# Mutating a minibinder against a bacterial thioesterase

Target, a bacterial thioesterase (possibly one domain of it): MIWSPARSYPQTPGDQASGVSSTGVDEEHHLQAGLSAEITLTVAESDTAIALGSGDVPVLATPRLVALCEEATVAAMAGQIPEGSTSVGIRVEIEHMKPSVVGETVVARATLVDVDARRLQFTTTVADANGAAIAVARVWRVVVERDRFLDR

Starting minibinder, 63 residues: MKNKKMTAEEIMKDVYSHFKPFKRAIRRMRKEGKINEKEERAMLEGAKDYFMSALKYRLKQQQ

The predicted pose of the binder on its target:
Amino acid sequence: MIWSPARSYPQTPGDQASGVSSTGVDEEHHLQAGLSAEITLTVAESDTAIALGSGDVPVLATPRLVALCEEATVAAMAGQIPEGSTSVGIRVEIEHMKPSVVGETVVARATLVDVDARRLQFTTTVADANGAAIAVARVWRVVVERDRFLDR
Amino acid sequence: MKNKKMTAEEIMKDVYSHFKPFKRAIRRMRKEGKINEKEERAMLEGAKDYFMSALKYRLKQQQ
Repeated sequence: MIWSPARSYPQTPGDQASGVSSTGVDEEHHLQAGLSAEITLTVAESDTAIALGSGDVPVLATPRLVALCEEATVAAMAGQIPEGSTSVGIRVEIEHMKPSVVGETVVARATLVDVDARRLQFTTTVADANGAAIAVARVWRVVVERDRFLDR
Repeated sequence: MKNKKMTAEEIMKDVYSHFKPFKRAIRRMRKEGKINEKEERAMLEGAKDYFMSALKYRLKQQQ
């Protein structure tokens, strides 16, 4: 595997410094279309439909695959929202195209394709080591203030 | 090579055989209105990157 960790998050643009220090109370949101990341999973027995209770076959569970897709969207946003904020998933549409057995490696790539205020839309593609389709997904997330979201 | 040792040409054909239906599936989703043009472009780019990565890996394993 010659895969270097190519986690290159886009460098933040748009800081309009006036003099020595410019930006005020929050970090500029730097969410723009094109942000992307990859997450790799080697399927373990704990990732199977049997283990998660989503079926009775020893293959990668669709719920685990959904989680992998969301992990990729989180990775794509890393460092791109203010510290006092977080994001939450609100909708996933997934087509699970091919089963993956224990021991197989799959890669999820998420790309931010639309930003509408705090609402974010991603695409995710998942492939195996041969580049064969495992899944495609659309993932929606919302940026929320951490304290407000956690307040009960 | 019958014992799983493949030429570079055979590796290319094998890896491409996975890319082609991936691309076709994405394009079908666009035609059916399930994804928009921006989503299609991002998904196709992802599929292309997987193809290139898989090809590079498979060729390196052979040598």

The site lay across the target's strands, with Thr123, Thr125 and Val136 flanked by the charged Arg109, Asp114 and Arg138, and extended to a loop around Asn130. The binder met it with two helices and their connecting loop. All structures and binding outcomes here were computed by a model, and none was measured.

## Round 1: E39Y and A42F

E39Y and A42F, both in helix 2, greatly reduced predicted binding. Binder Glu39 had formed a salt bridge with target Arg138 and a hydrogen bond with Gln121, while binder Ala42 rested on target Thr111. The variant could not be placed reliably, and the two effects could not be separated. Both mutations were dropped.

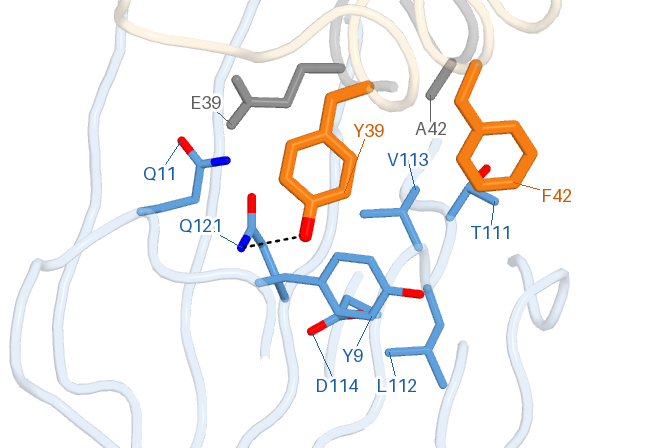
E39Y and A42F near target Thr111, Asp114 and Gln121, with old side chains gray, new ones orange and target residues blue. Here and below, any dashes link polar atoms that lie close in one sampled model; only those that persist from model to model count as bonds in the text.

## Round 2: E39F

With E39F alone, the design ranked far below the start and was discarded. No reliable pose emerged. Phenylalanine cannot reproduce glutamate's polar bonds to target Arg138 and Gln121, so their loss may have hurt both aromatic replacements.

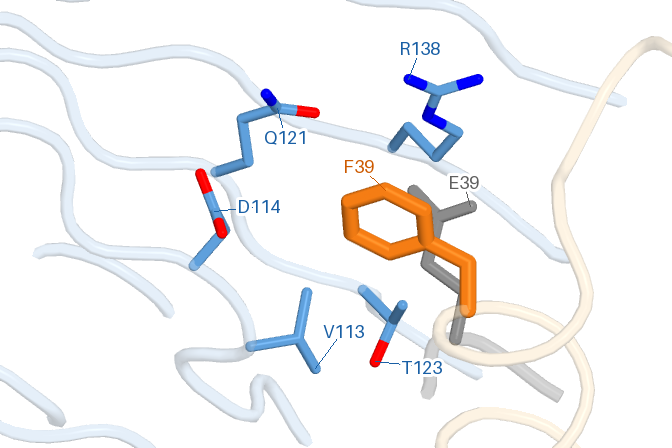
E39F beside target Gln121, Thr123 and Arg138.

## Round 3: F22L

F22L, in helix 1, was predicted to bind far worse and was not kept. The ring had lain against target Thr125, Ala133 and Val136. The smaller leucine may have covered this patch poorly, though its placement was too uncertain to tell.

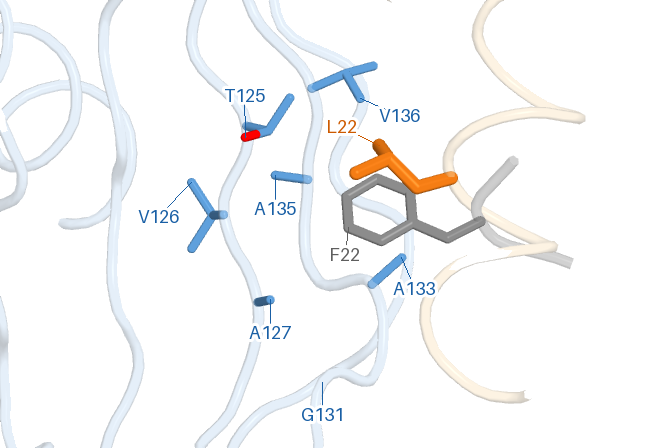
F22L with target Thr125, Ala133 and Val136.

## Round 4: K34H and K56Q

Pairing K34H in the connecting loop with K56Q in helix 2 had a strongly negative predicted effect. Binder Lys34 had made a backbone hydrogen bond to target Arg138, whereas binder Lys56 had no stable partner. Without a trustworthy pose the cause stayed unclear, and the start remained the running best.

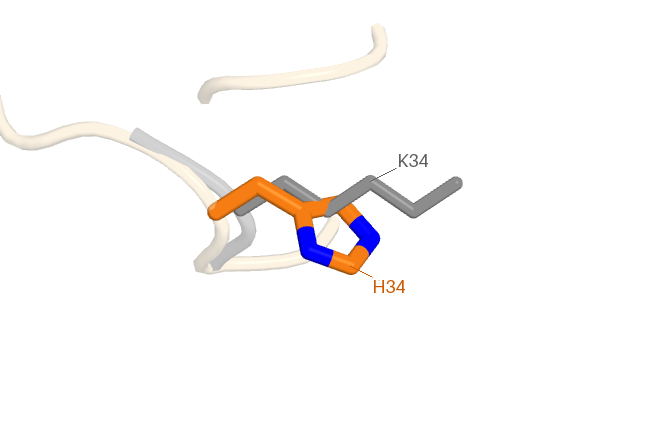
K34H, with the variant laid onto the earlier pose and no target residue near enough to draw.

## Round 5: G46S

G46S, in helix 2, improved predicted binding and became the running best. Glycine had only grazed target Arg109 and Thr125, but serine settled against Thr125. It may have filled a small gap or steadied the helix, outweighing the lost contact between binder Phe22 and target Val136.

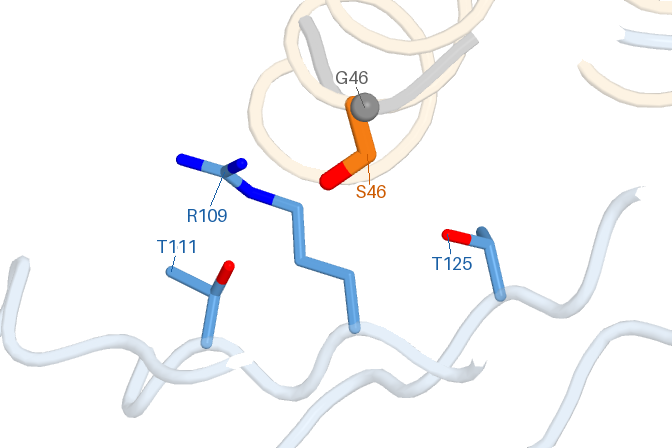
G46S near target Arg109, Thr111 and Thr125.

## Round 6: M1Q

M1Q left predicted binding essentially unchanged and was not adopted. Neither residue, at the binder's N-terminus, made lasting contact with the target.

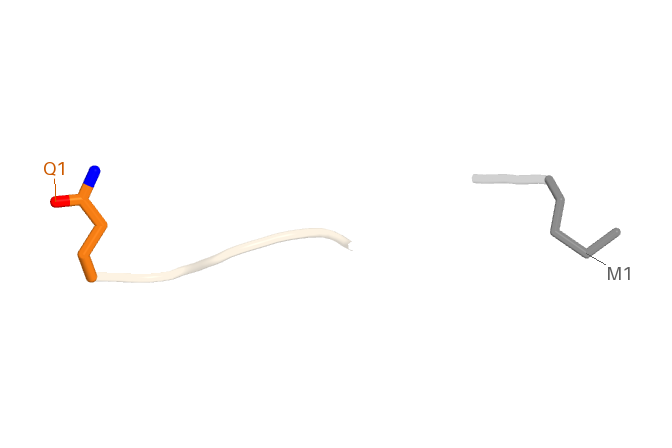
M1Q, with the old binder laid onto the new pose and no target residue near enough to draw.

## Round 7: K38R

K38R, in helix 2, ranked level with the running best. Arginine preserved the salt bridge to target Asp114, packed against that residue and hydrogen-bonded to the Val113 backbone. The shared positive charge may have been sufficient, and lysine stayed.

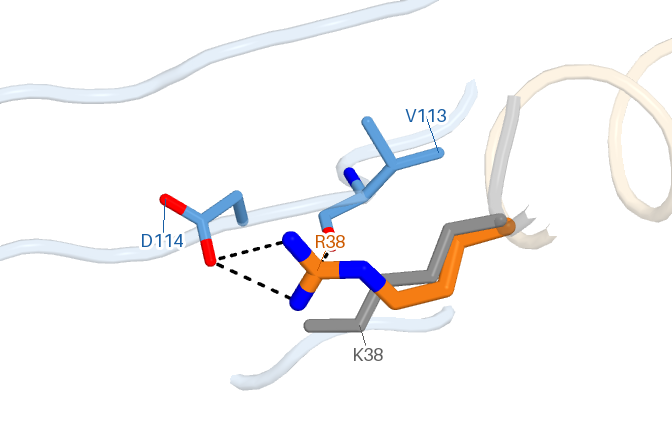
K38R beside target Val113 and Asp114.

## Round 8: Y50H

Y50H, in helix 2, was predicted to bind better and joined G46S in the running best. Histidine gave up tyrosine's hydrogen bonds to the backbone of target Val107 and Arg109, and its contact with Val126. It still bonded to Thr125 and packed against Val107, Thr125 and Ala127.

Meanwhile, binder Ser46 gained a hydrogen bond to target Thr125, and binder Phe22 returned to target Val136. The smaller ring perhaps let the helices seat better.

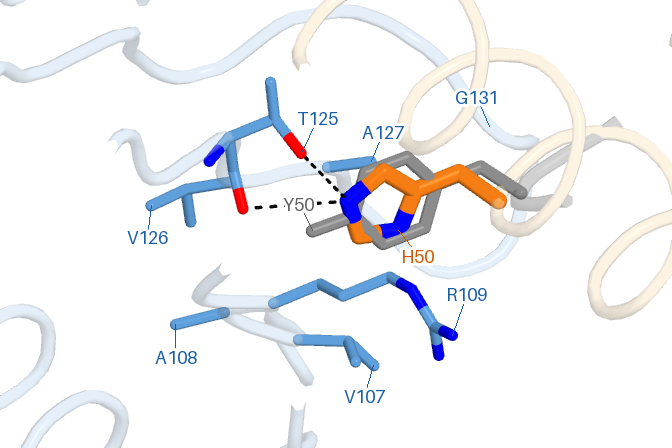
Y50H among target Val107, Arg109, Thr125 and Ala127.

## Round 9: V15T and P21E

Together, V15T and P21E in helix 1 ranked higher, and both were carried forward. Binder position 15 only brushed target Asn130 before and after, and position 21 had no stable partner. Elsewhere, binder His18, His50 and Arg58 gained packing against target Gly131, Val126 and Asn130, respectively. Removing a proline may have regularized the helix, but neither mutation was tested alone.

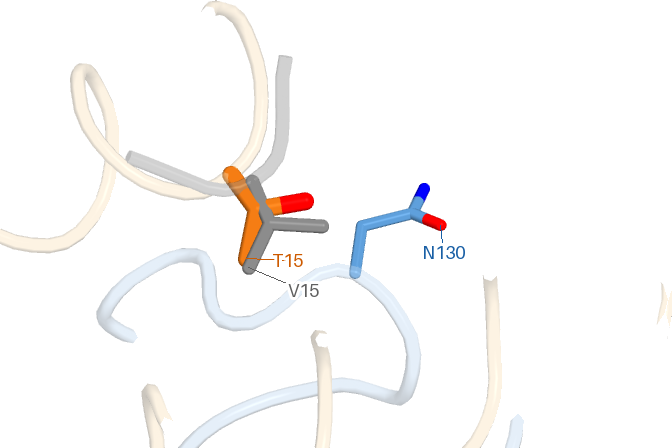
V15T near target Asn130.

## Round 10: I35F and Y57R

I35F in the loop and Y57R in helix 2 made no appreciable difference to predicted binding, and neither was retained. Phenylalanine leaned on target Arg138 as isoleucine had. Arginine kept tyrosine's contact with target Ala129 and added a hydrogen bond to its backbone. Binder Phe22 also reached target Val126, with no evident net benefit.

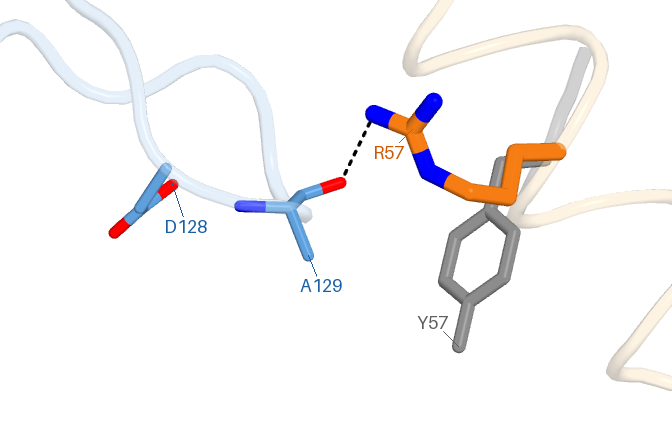
Y57R beside target Asp128 and Ala129.

## Round 11: M43R

M43R, in helix 2, made the design far less likely to bind, by the model, and was rejected. Arginine kept methionine's packing against target Thr123, Thr125 and Val136 and hydrogen-bonded to Thr123, but brought a positive charge close to Arg138. Repulsion could explain the wider damage: binder Ile35 and Ala42 lost their packing, and binder Glu39 lost its bond to target Gln121.

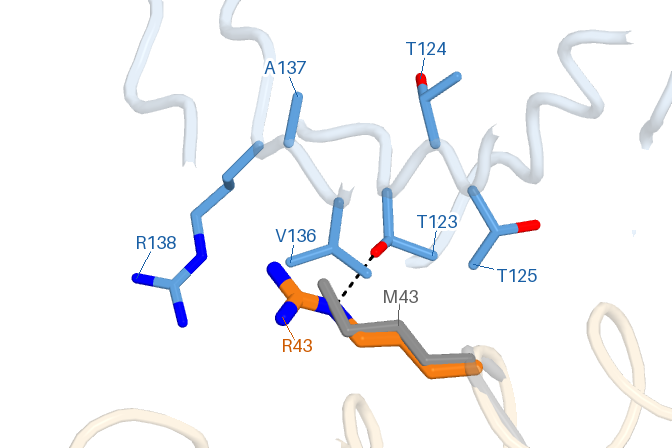
M43R with target Thr123, Thr125, Val136 and Arg138.

## Round 12: H18L

The predicted effect of H18L, in helix 1, was neutral, so histidine stayed. Leucine covered the same target residues, Asn130, Gly131 and Ala132, while binder Phe22 picked up target Val126. Packing apparently mattered more than polarity here.

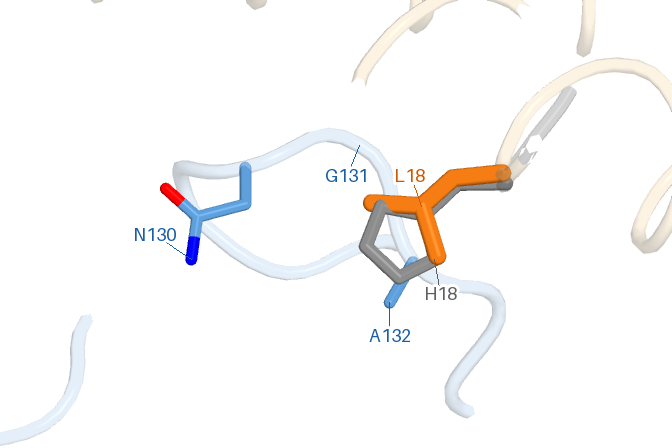
H18L against target Asn130, Gly131 and Ala132.

## Round 13: K34L

Predicted binding held steady with the loop mutation K34L, which was not taken forward. In the running best, binder Lys34 formed a salt bridge with target Glu95. Leucine lost it but preserved the backbone hydrogen bond to target Arg138, suggesting that the charge pair was dispensable.

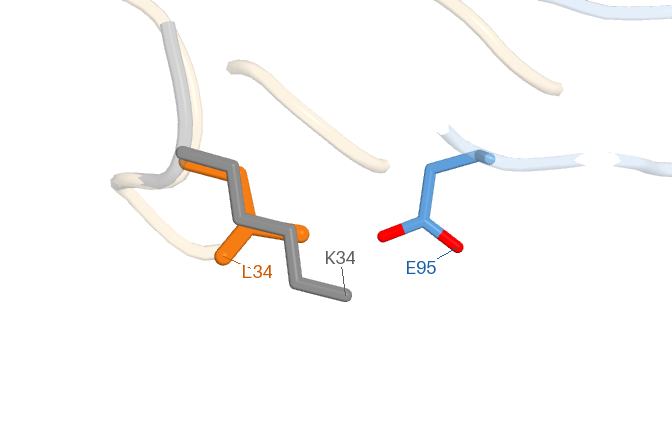
K34L near target Glu95.

## Round 14: M43Y and H50N

M43Y with H50N, both in helix 2, ranked lower, and the pair was dropped. Tyrosine retained methionine's packing and hydrogen-bonded to the backbone of target Ala137. Asparagine exchanged all of histidine's contacts around target Thr125 for a hydrogen bond to the Gly131 backbone. Binder Lys34, Ile35 and Ala42 also lost contacts. Either added bulk at 43 or the missing ring at 50 could have been responsible.

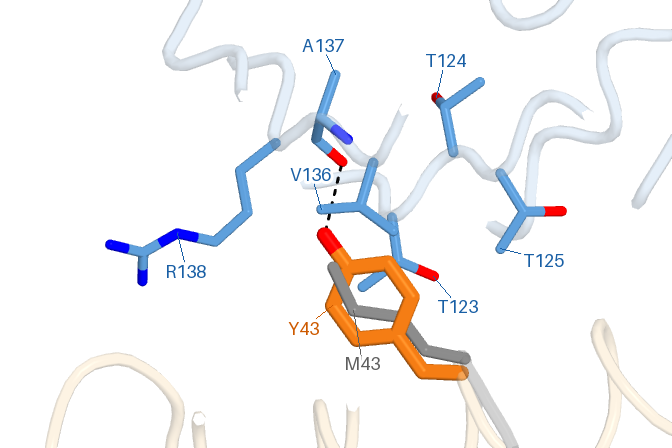
M43Y with target Thr123, Thr125, Val136 and Ala137.

## Round 15: D49M

D49M, in helix 2, was predicted to bind about as well as the running best, which stood. Methionine stayed against target Arg109 without the salt bridge. Binder Ser46 switched its hydrogen bond from target Thr125 to Arg109, and binder Phe22 gained target Val126, possibly compensating.

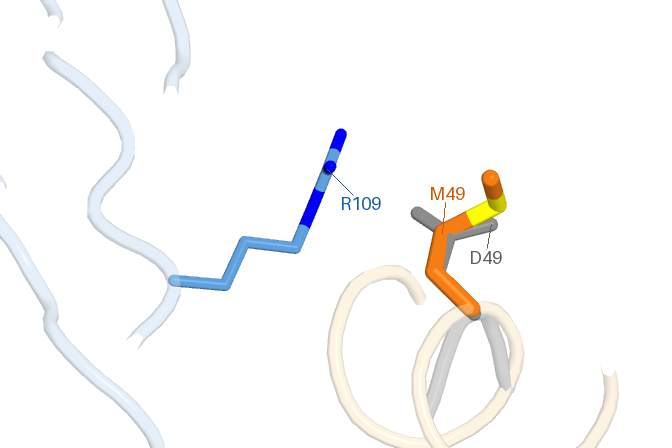
D49M beside target Arg109.

## Round 16: R58P

R58P, late in helix 2, reduced predicted binding and was set aside. Arginine had packed against and hydrogen-bonded to target Asn130. Proline made no lasting contact and may have distorted the helix, as binder His50 also lost touch with target Val126.

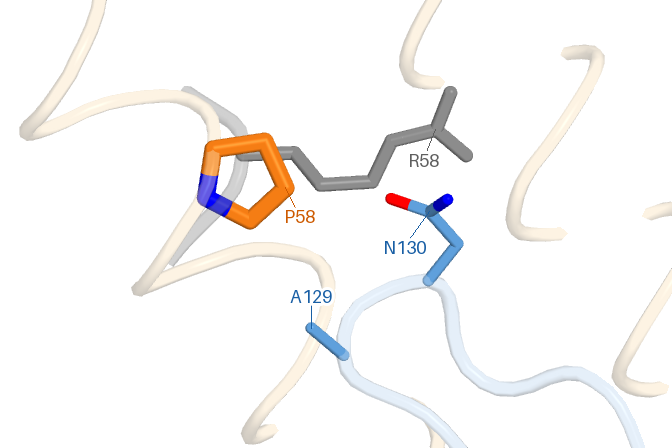
R58P near target Ala129 and Asn130.

## The final design and what the target wants

The overall best carried V15T, P21E, G46S and Y50H. It ranked far above the start, with a confidently predicted interface.

Final sequence: MKNKKMTAEEIMKDTYSHFKEFKRAIRRMRKEGKINEKEERAMLESAKDHFMSALKYRLKQQQ

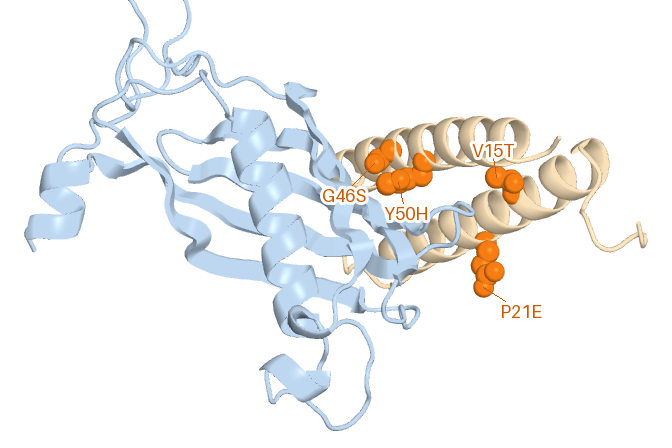
The final complex, with the target pale blue, the binder pale orange and side chains that differ from the start as orange spheres.

The predictions favored a close fit around target Thr125 and Val136. On the binder, that meant an aromatic Phe22, a flexible, uncharged Met43, a small hydroxyl at Ser46 and a compact, hydrogen-bonding ring at His50. On either side, they favored an acidic Glu39 facing target Arg138 and Gln121, and binder Arg58 reaching target Asn130. In helix 1, Thr15 and Glu21 were preferred as a pair.

The model disfavored aromatics at binder position 39, leucine at 22, positive charge at 43 and proline at 58. Positions 18, 34, 38 and 49 each tolerated a replacement that preserved its packing, backbone bond or charge, and extra contacts alone did not ensure better predicted binding.